# Tuning a minibinder against a PTS subunit IIA

The target is subunit IIA of a lactose/cellobiose transporter from Gammaproteobacteria, part of the phosphotransferase system (PTS) that couples sugar uptake to phosphorylation.

Target sequence: MEQAVRKIHEDESSEQMQEICMELIVNAGDARSCAFEAIEAAKQKEFAQSDALLVDSRKAALEAHRSQTSLIHKEACGEGVDMTMTLVHAQDHLMTALLAKDLAGELVSIYQELSHLKEQLAELKGEK

The site is a helical surface on which leucines and other nonpolar side chains lie among charged ones. The binder, 63 residues long, faces it with two helices joined by a loop.

Starting binder: SLEEYYIKLSKLLQKIQDLLDFLEDNGDEDDEDVIIIIEDFKNAIETAKLVIERIEKEIEDNQ

Predicted starting complex, target first:
Amino acid sequence: MEQAVRKIHEDESSEQMQEICMELIVNAGDARSCAFEAIEAAKQKEFAQSDALLVDSRKAALEAHRSQTSLIHKEACGEGVDMTMTLVHAQDHLMTALLAKDLAGELVSIYQELSHLKEQLAELKGEK
Amino acid sequence: SLEEYYIKLSKLLQKIQDLLDFLEDNGDEDDEDVIIIIEDFKNAIETAKLVIERIEKEIEDNQ
């Protein structure tokens, strides 16, 4: 009985940490994927779609950050030593996704400005 | 005017170059995402340079 109760307790704690870590990884992946899709849409001059994808990327990054906060709190309470190594891995994915999200925003803005300048130049030449 | 567009594009090119320099100095060069994003900044630079060359030729052709 005591061994069975300890096993059940350990399984529940491990499941909670794994669920939060999985949510972090999934949302970070979504943020990254949306960021790169936004860049590709901007390259194709689909700027409305690109802006919508940046919004989706930021929403996913926010959800990943909420999961990160939850994991940090659980780690500070001394839970999940094995999850500490997984937490480091998941946080690395989040940092990469946040960088991709921010840089995608810059690239989209650059492609929009390039497209605008090209159109203005073409109008100037055509109007002459 | 062509000169106004040249100035705007030159400023944009400098902004892109500054962002690329920052990313190359501070990014993890072994990170695949960093590598892909660097290539996208380089592509944006090349595009801007091609447009600049066209404007420079138009300015020279108009004296």

All structures and outcomes here come from computation, not from experiment. Each design is compared with its parent, the best design so far, and its edits carry forward only if it ranks better. Edits always refer to binder residues.

## The stretch from target Leu103 to Leu121

The first design makes the edit Tyr5→Ile and ranks better than the starting binder. Near the start of helix 1, the tyrosine lies against target Leu117 and Gln120. Isoleucine keeps Gln120 and trades Leu117 for Leu121, so a compact aliphatic side chain may fit among these leucines more comfortably than a hydroxyl-bearing ring. Ile5 carries forward.

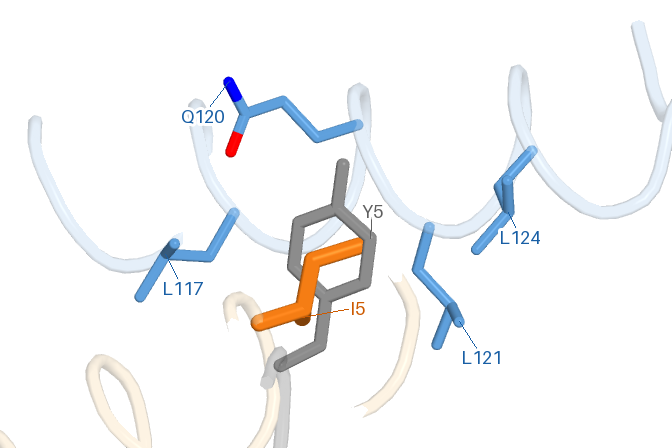
Tyr5→Ile beside target Leu117, Gln120, Leu121 and Leu124, with the old side chain gray, the new one orange and target residues blue. Throughout, dashed lines are the polar contacts of just the one model drawn; only those that persist from model to model count as bonds in the text.

Together, Leu12→Ile, Ile37→Leu and Val51→Leu are predicted to stabilize the complex. In helix 1, position 12 stays on target Glu113 and Leu114 but lets go of Ile110. In helix 2, position 37 still meets target Phe36 and Leu103, and position 51 still meets Lys118. Elsewhere, binder Ile5 reaches target Leu117, and binder Arg54 gains Leu121 and a salt bridge to Glu127. These conservative edits may improve the fit of the helices, though none can be credited alone. All three pass into the new parent.

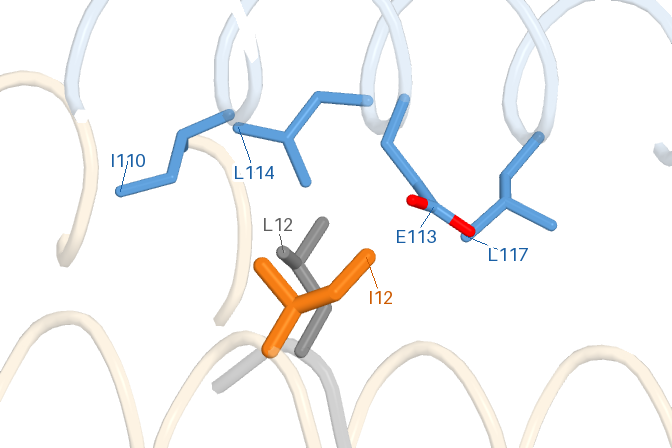
Leu12→Ile with target Ile110, Glu113, Leu114 and Leu117.

## The patch around target Phe36

With Leu23→His and Asp40→Glu, the design ranks far worse. Leu23, late in helix 1, covers target Leu103, whereas the more polar histidine finds no stable partner. In helix 2, Asp40 forms a salt bridge with target Lys43 while sitting near the like-charged target Glu40; the longer glutamate lies against target Phe36 instead. The binder also adopts a different pose. Losing both a nonpolar contact and an ion pair is a plausible cause, and the parent stays.

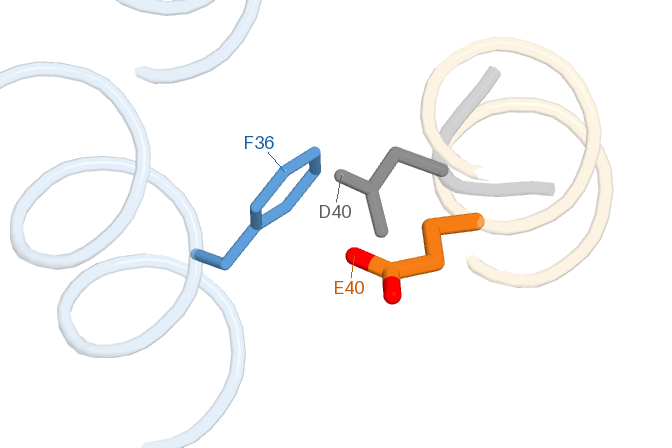
Asp40→Glu near target Phe36, with the old binder overlaid on the new pose.

Pairing Leu37→Phe with Glu58→Gln leaves the ranking about level. The phenylalanine keeps target Phe36 and Leu103 and extends to Ile39, Ala100 and Leu107. Near the end of helix 2, the neutral glutamine gives up Glu58's salt bridge and only grazes target Lys125. A gain may offset a loss, or both changes may matter little. Neither is kept.

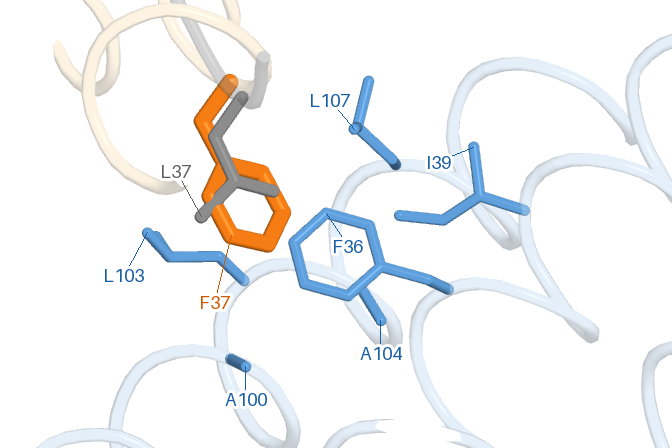
Leu37→Phe among target Phe36, Ile39, Ala100, Leu103 and Leu107.

Leu37→Val and Asp40→Met are predicted to destabilize the complex substantially. Valine still touches target Phe36 and Leu103, but it is shorter than leucine and less favorable in a helix. Methionine exchanges the salt bridge to target Lys43 for packing on Phe36 and Ile39, and binder Arg54 loses its pairing with target Glu127. A poorly filled patch or the lost ion pairs could be responsible, and the design is dropped.

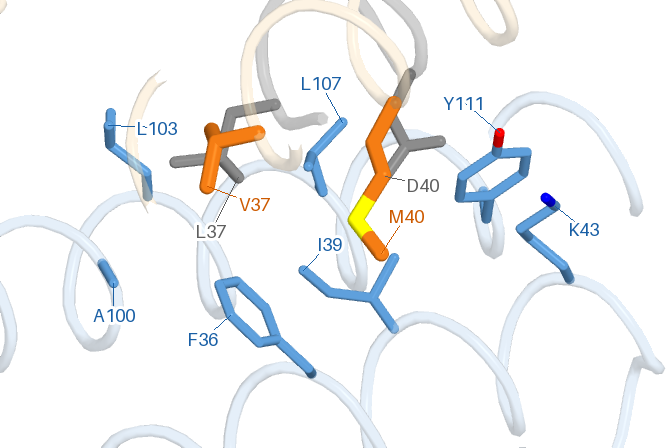
Asp40→Met and Leu37→Val with target Phe36, Ile39, Lys43 and Leu103.

## Helix 1 and the connecting loop

The single edit Leu9→Phe ranks worse. Leu9 rests on target Leu117, and the ring adds Leu114. Meanwhile, binder Ile5 loses target Leu117, Thr47 loses Leu114 and Arg54 loses Leu121. The bulkier side chain seems to win its new contact by displacing neighbors on both helices, so an edit needs to be judged beyond its own position. Leu9 stays.

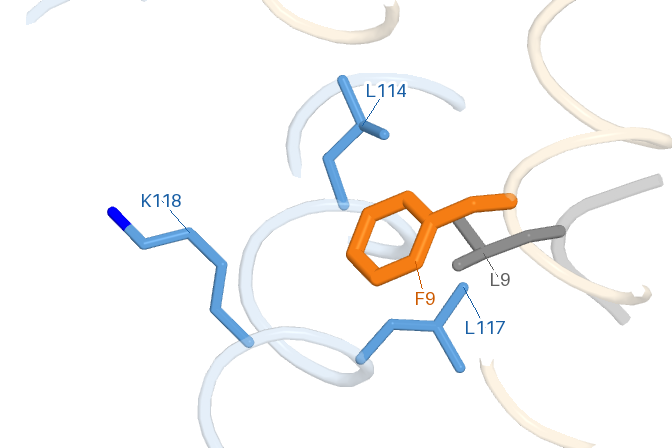
Leu9→Phe beside target Leu114, Leu117 and Lys118.

A design carrying Asp31→Asn and Asp40→Leu ranks better. In the loop, Asp31 only brushes target Thr96, while asparagine forms a hydrogen bond with it. Leu40 forgoes the salt bridge to target Lys43, removes the like-charge pairing with target Glu40 and settles on Phe36 and Ile39. Binder Ala48 also gains target Leu114, although Arg54 moves near the positive Lys118.

The Lys43 salt bridge is evidently dispensable here. Yet methionine reached the same target residues in a much poorer design, so nonpolar character at position 40 does not guarantee a gain; side-chain shape or the accompanying edits may decide it. Asn31 and Leu40 both enter the parent.

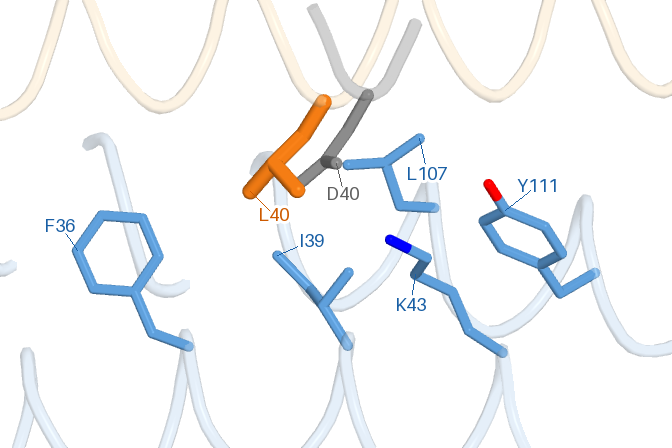
Asp40→Leu with target Phe36, Ile39, Lys43, Leu107 and Tyr111.

Asp33→Ala has little predicted effect on stability. At the start of helix 2, the aspartate touches target Arg32, Phe36 and Thr96 and forms a salt bridge with Arg32. Alanine retains only the packing on Arg32 and Phe36. The ion pair may be worth little at this edge, where water can compete for both charges. The parent keeps Asp33.

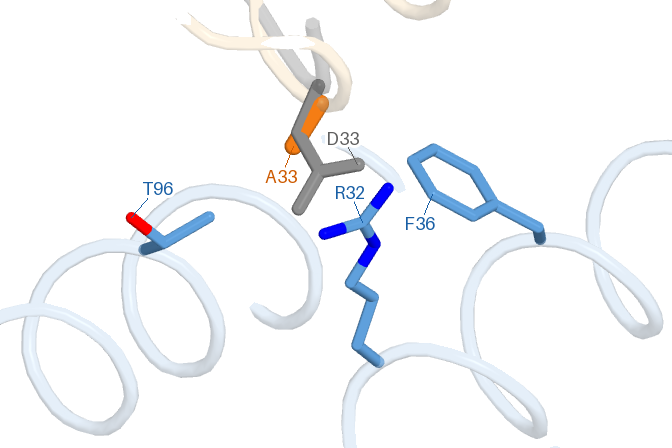
Asp33→Ala next to target Arg32, Phe36 and Thr96.

## The middle of helix 2 and the binder's N-terminus

Combining Ser1→His, Leu37→Phe and Phe41→His gives a design that ranks far worse. His1 rests on target Leu124, which serine hardly reaches, and Phe37 gains target Ile39 and Leu107 while losing Leu99. Phe41 spans target Leu103 and Leu107, but histidine holds only Leu107. Binder Ile5 and Leu19 lose contacts too. Since Phe37 was tolerated in an earlier design, suspicion falls on placing a smaller, polar ring at position 41, though that edit is not isolated. The parent stands.

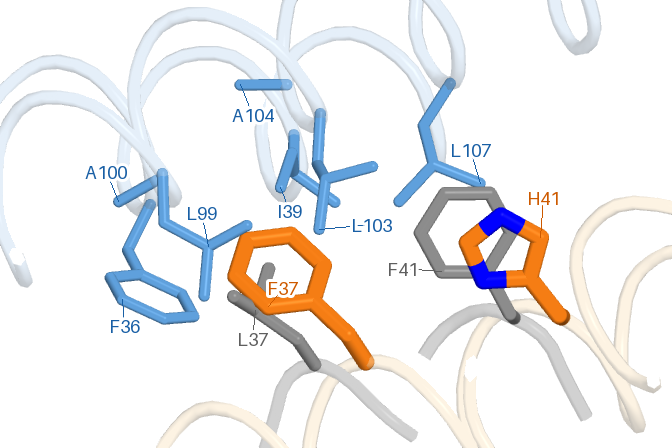
Leu37→Phe and Phe41→His near target Phe36, Ile39, Leu99, Leu103 and Leu107.

Ile36→Ala with Ala44→Pro ranks about the same. Position 36 still touches target Phe36 and position 44 still touches target Tyr111, while nearby contacts are reshuffled: binder Leu37 loses target Leu103, for example, as Leu19 gains it. Proline usually strains the middle of a helix, and the contacts do not explain why it is tolerated. Neither edit is adopted.

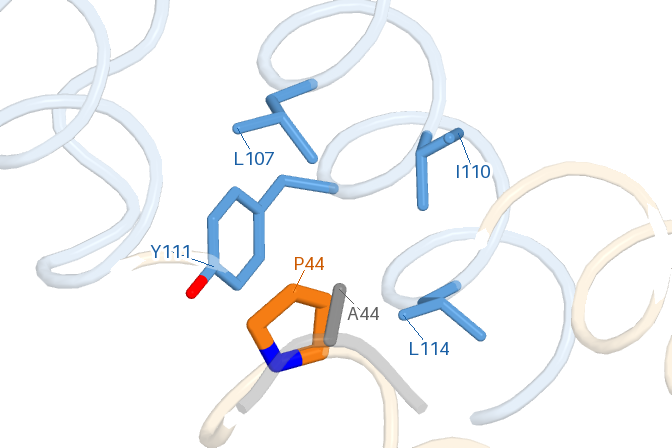
Ala44→Pro with target Leu107, Ile110, Tyr111 and Leu114.

Leu2→Ile leaves the predicted stability essentially unchanged. The side chain moves from target Leu124 to Leu121, and binder Ile5 also slips off Leu124. Swapping one leucine partner for another at the tip of helix 1 appears to be an even trade, so Leu2 remains.

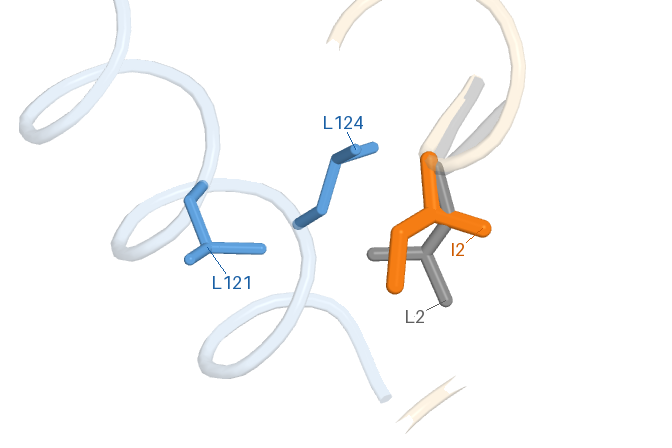
Leu2→Ile beside target Leu121 and Leu124.

After Asp30→Glu and Asn43→Asp, the ranking again holds steady. Loop position 30 has no lasting target contact with either acid. Binder Asn43 merely skims target Lys43 and Tyr111, while aspartate forms a salt bridge with that lysine. The new pair may only repay the cost of drawing its charges away from water. These edits are set aside.

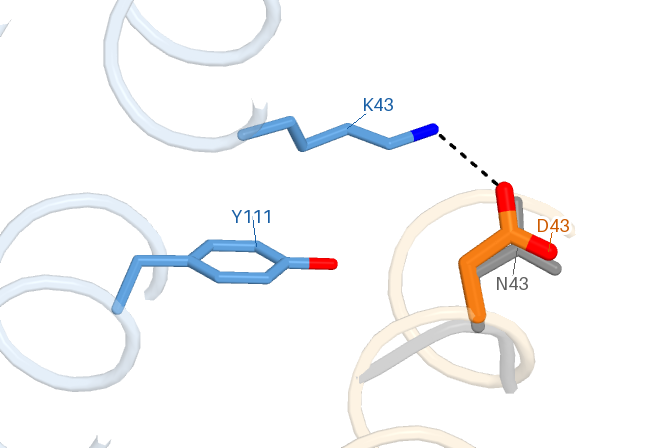
Binder Asn43→Asp with target Lys43 and Tyr111.

Phe41→Ile and Leu51→Val are predicted to destabilize the complex by a wide margin. The direct partners are unchanged: target Leu103 and Leu107 for position 41, and Lys118 for position 51. However, binder Ile5 loses target Leu121 and Leu124. Both replacements are smaller and branch close to the backbone, so they may fill their spaces less well and shift the helices. Phe41 and Leu51 are retained.

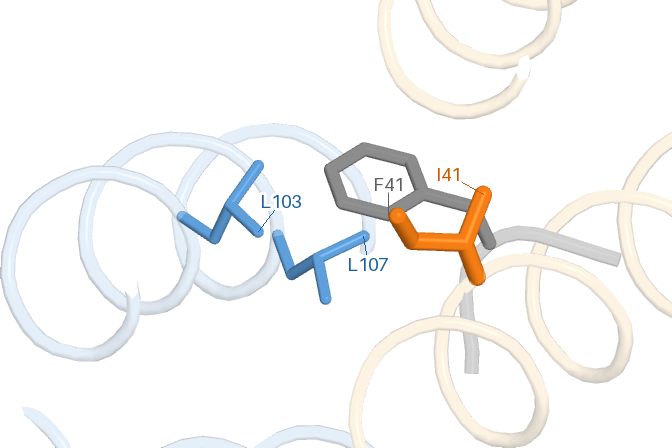
Phe41→Ile against target Leu103 and Leu107.

The design with Leu2→Gln and Lys15→Arg ranks alongside its parent. Glutamine replaces the packing on target Leu124 with faint contact at Leu121 and Leu124. Midway along helix 1, arginine preserves the lysine's salt bridge to target Glu106 and adds one to Glu113, as its broad charged group allows. The effects may cancel or both be small, and the parent is unchanged.

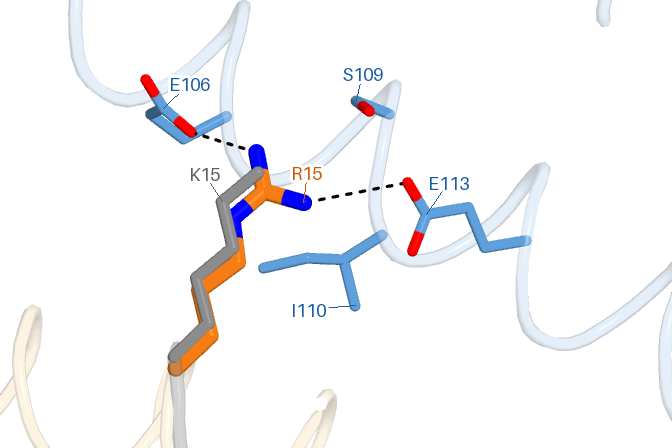
Lys15→Arg with target Glu106, Ser109, Ile110 and Glu113.

## Around target Leu114 and the edges of the site

Thr47→Trp together with Ala48→Glu ranks far worse. In the parent, these small helix 2 residues both sit against target Leu114. The edited binder has no reliably predicted placement, so its contacts cannot be interpreted. A large ring and a negative charge probably fit poorly in this close nonpolar contact, and both are discarded.

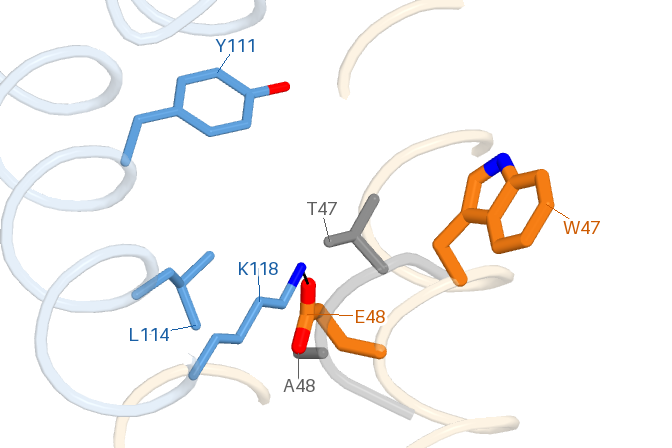
Ala48→Glu and Thr47→Trp with target Tyr111, Leu114 and Lys118.

A large predicted destabilization follows Lys8→Asn, Lys15→Asp and Leu51→Gln. Position 8 still touches target Leu117. Asp15 loses the salt bridge to target Glu106 and makes no consistent contact, as might be expected of an acid facing an acidic surface. Gln51 scarcely meets target Lys118, whose hydrocarbon stem offers leucine a nonpolar partner, and binder Ala48 loses target Leu114. The charge reversal and the looser packing could each contribute. Nothing carries forward.

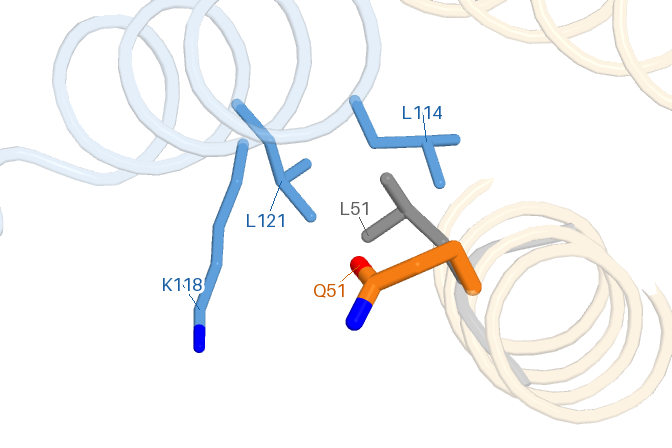
Leu51→Gln near target Leu114, Lys118 and Leu121.

Val34→Ile and Arg54→Gln make no clear difference to the ranking. Position 34, early in helix 2, stays at the fringe of target Leu99. Glutamine removes the positive charge that Arg54 holds near target Lys118, but makes only glancing contact with Leu121. That repulsion seems to cost little, and the parent keeps both residues.

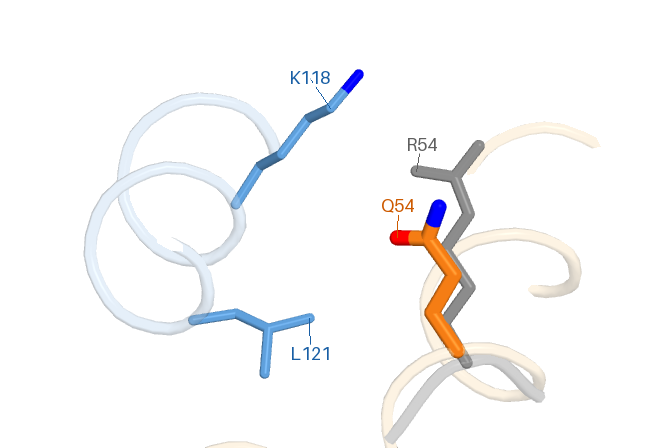
Arg54→Gln beside target Lys118 and Leu121.

With Ile12→Leu and Phe41→Arg, the design ranks far worse. The parent's Ile12 lies on target Glu113 and Leu114, and its Phe41 on Leu103 and Leu107; the edited binder cannot be positioned with confidence. Leucine at position 12 was compatible with binding in the earliest models, so the likelier cause is a charged arginine facing the target's leucines. The design is not kept.

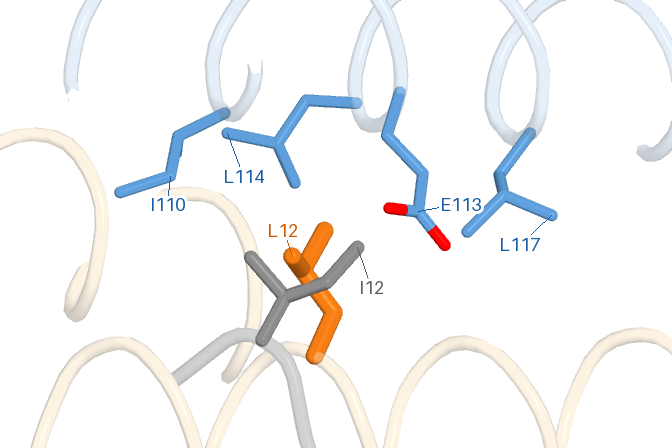
Ile12→Leu with target Ile110, Glu113, Leu114 and Leu117.

Ile36→Leu ranks about the same as the parent. Either side chain leans on target Phe36, and binder Ile5 loses target Leu124, as it does in several other level-ranking designs. Given the earlier alanine, position 36 appears to accept nonpolar residues of different sizes. Ile36 stays.

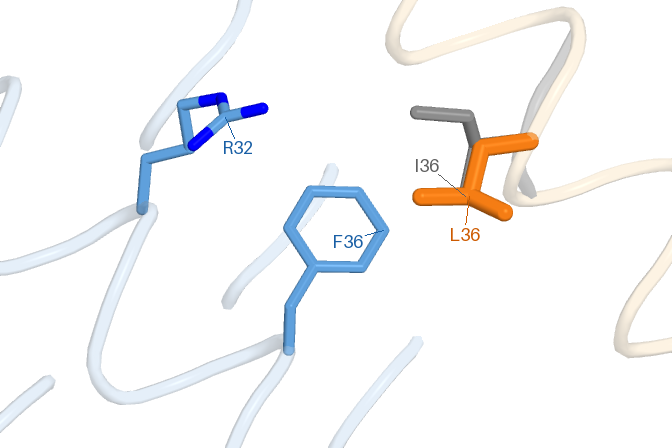
Binder Ile36→Leu next to target Arg32 and Phe36.

## The interface as a whole

The best design carries Tyr5→Ile, Leu12→Ile, Asp31→Asn, Ile37→Leu, Asp40→Leu and Val51→Leu. It ranks far better than the starting binder, and its interface is predicted with confidence.

Final binder: SLEEIYIKLSKILQKIQDLLDFLEDNGDEDNEDVIILIELFKNAIETAKLLIERIEKEIEDNQ

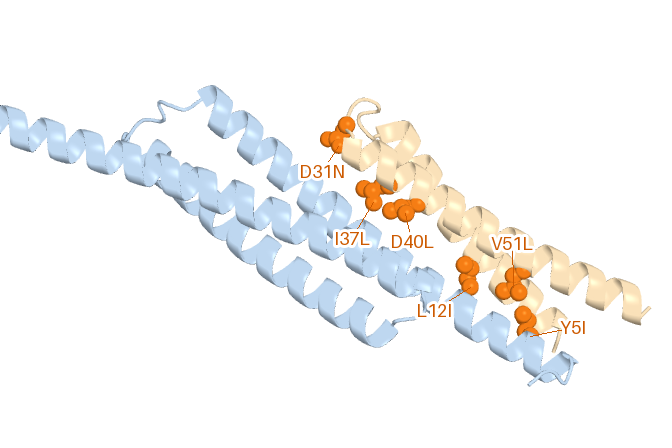
The final complex, with the target pale blue, the binder pale orange and side chains that differ from the start as orange spheres.

The predictions favor well-fitted nonpolar side chains along the target's leucine-rich surface. In helix 1, that means isoleucine at binder position 5 for target Leu117, Leu121 and Leu124, leucine rather than phenylalanine at 9, and aliphatic residues at 12 and 23. In helix 2, they favor leucines at 37 and 40 around target Phe36, phenylalanine at 41 over Leu103 and Leu107, small residues at 47 and 48 against Leu114, and leucine at 51 along Lys118. Most of these preferences are inferred from combined edits.

Among polar residues, the favored designs keep a positive charge at binder position 15 for target Glu106, and the best has asparagine at 31 for Thr96. Binder positions 2, 30, 33, 34, 36, 43 and 54 look permissive, and extra salt bridges bring no clear predicted gain. The changes the predictions argue against are shrinking or charging position 41, putting a shorter or polar residue at 51, crowding target Leu114 and placing an acid opposite target Glu106.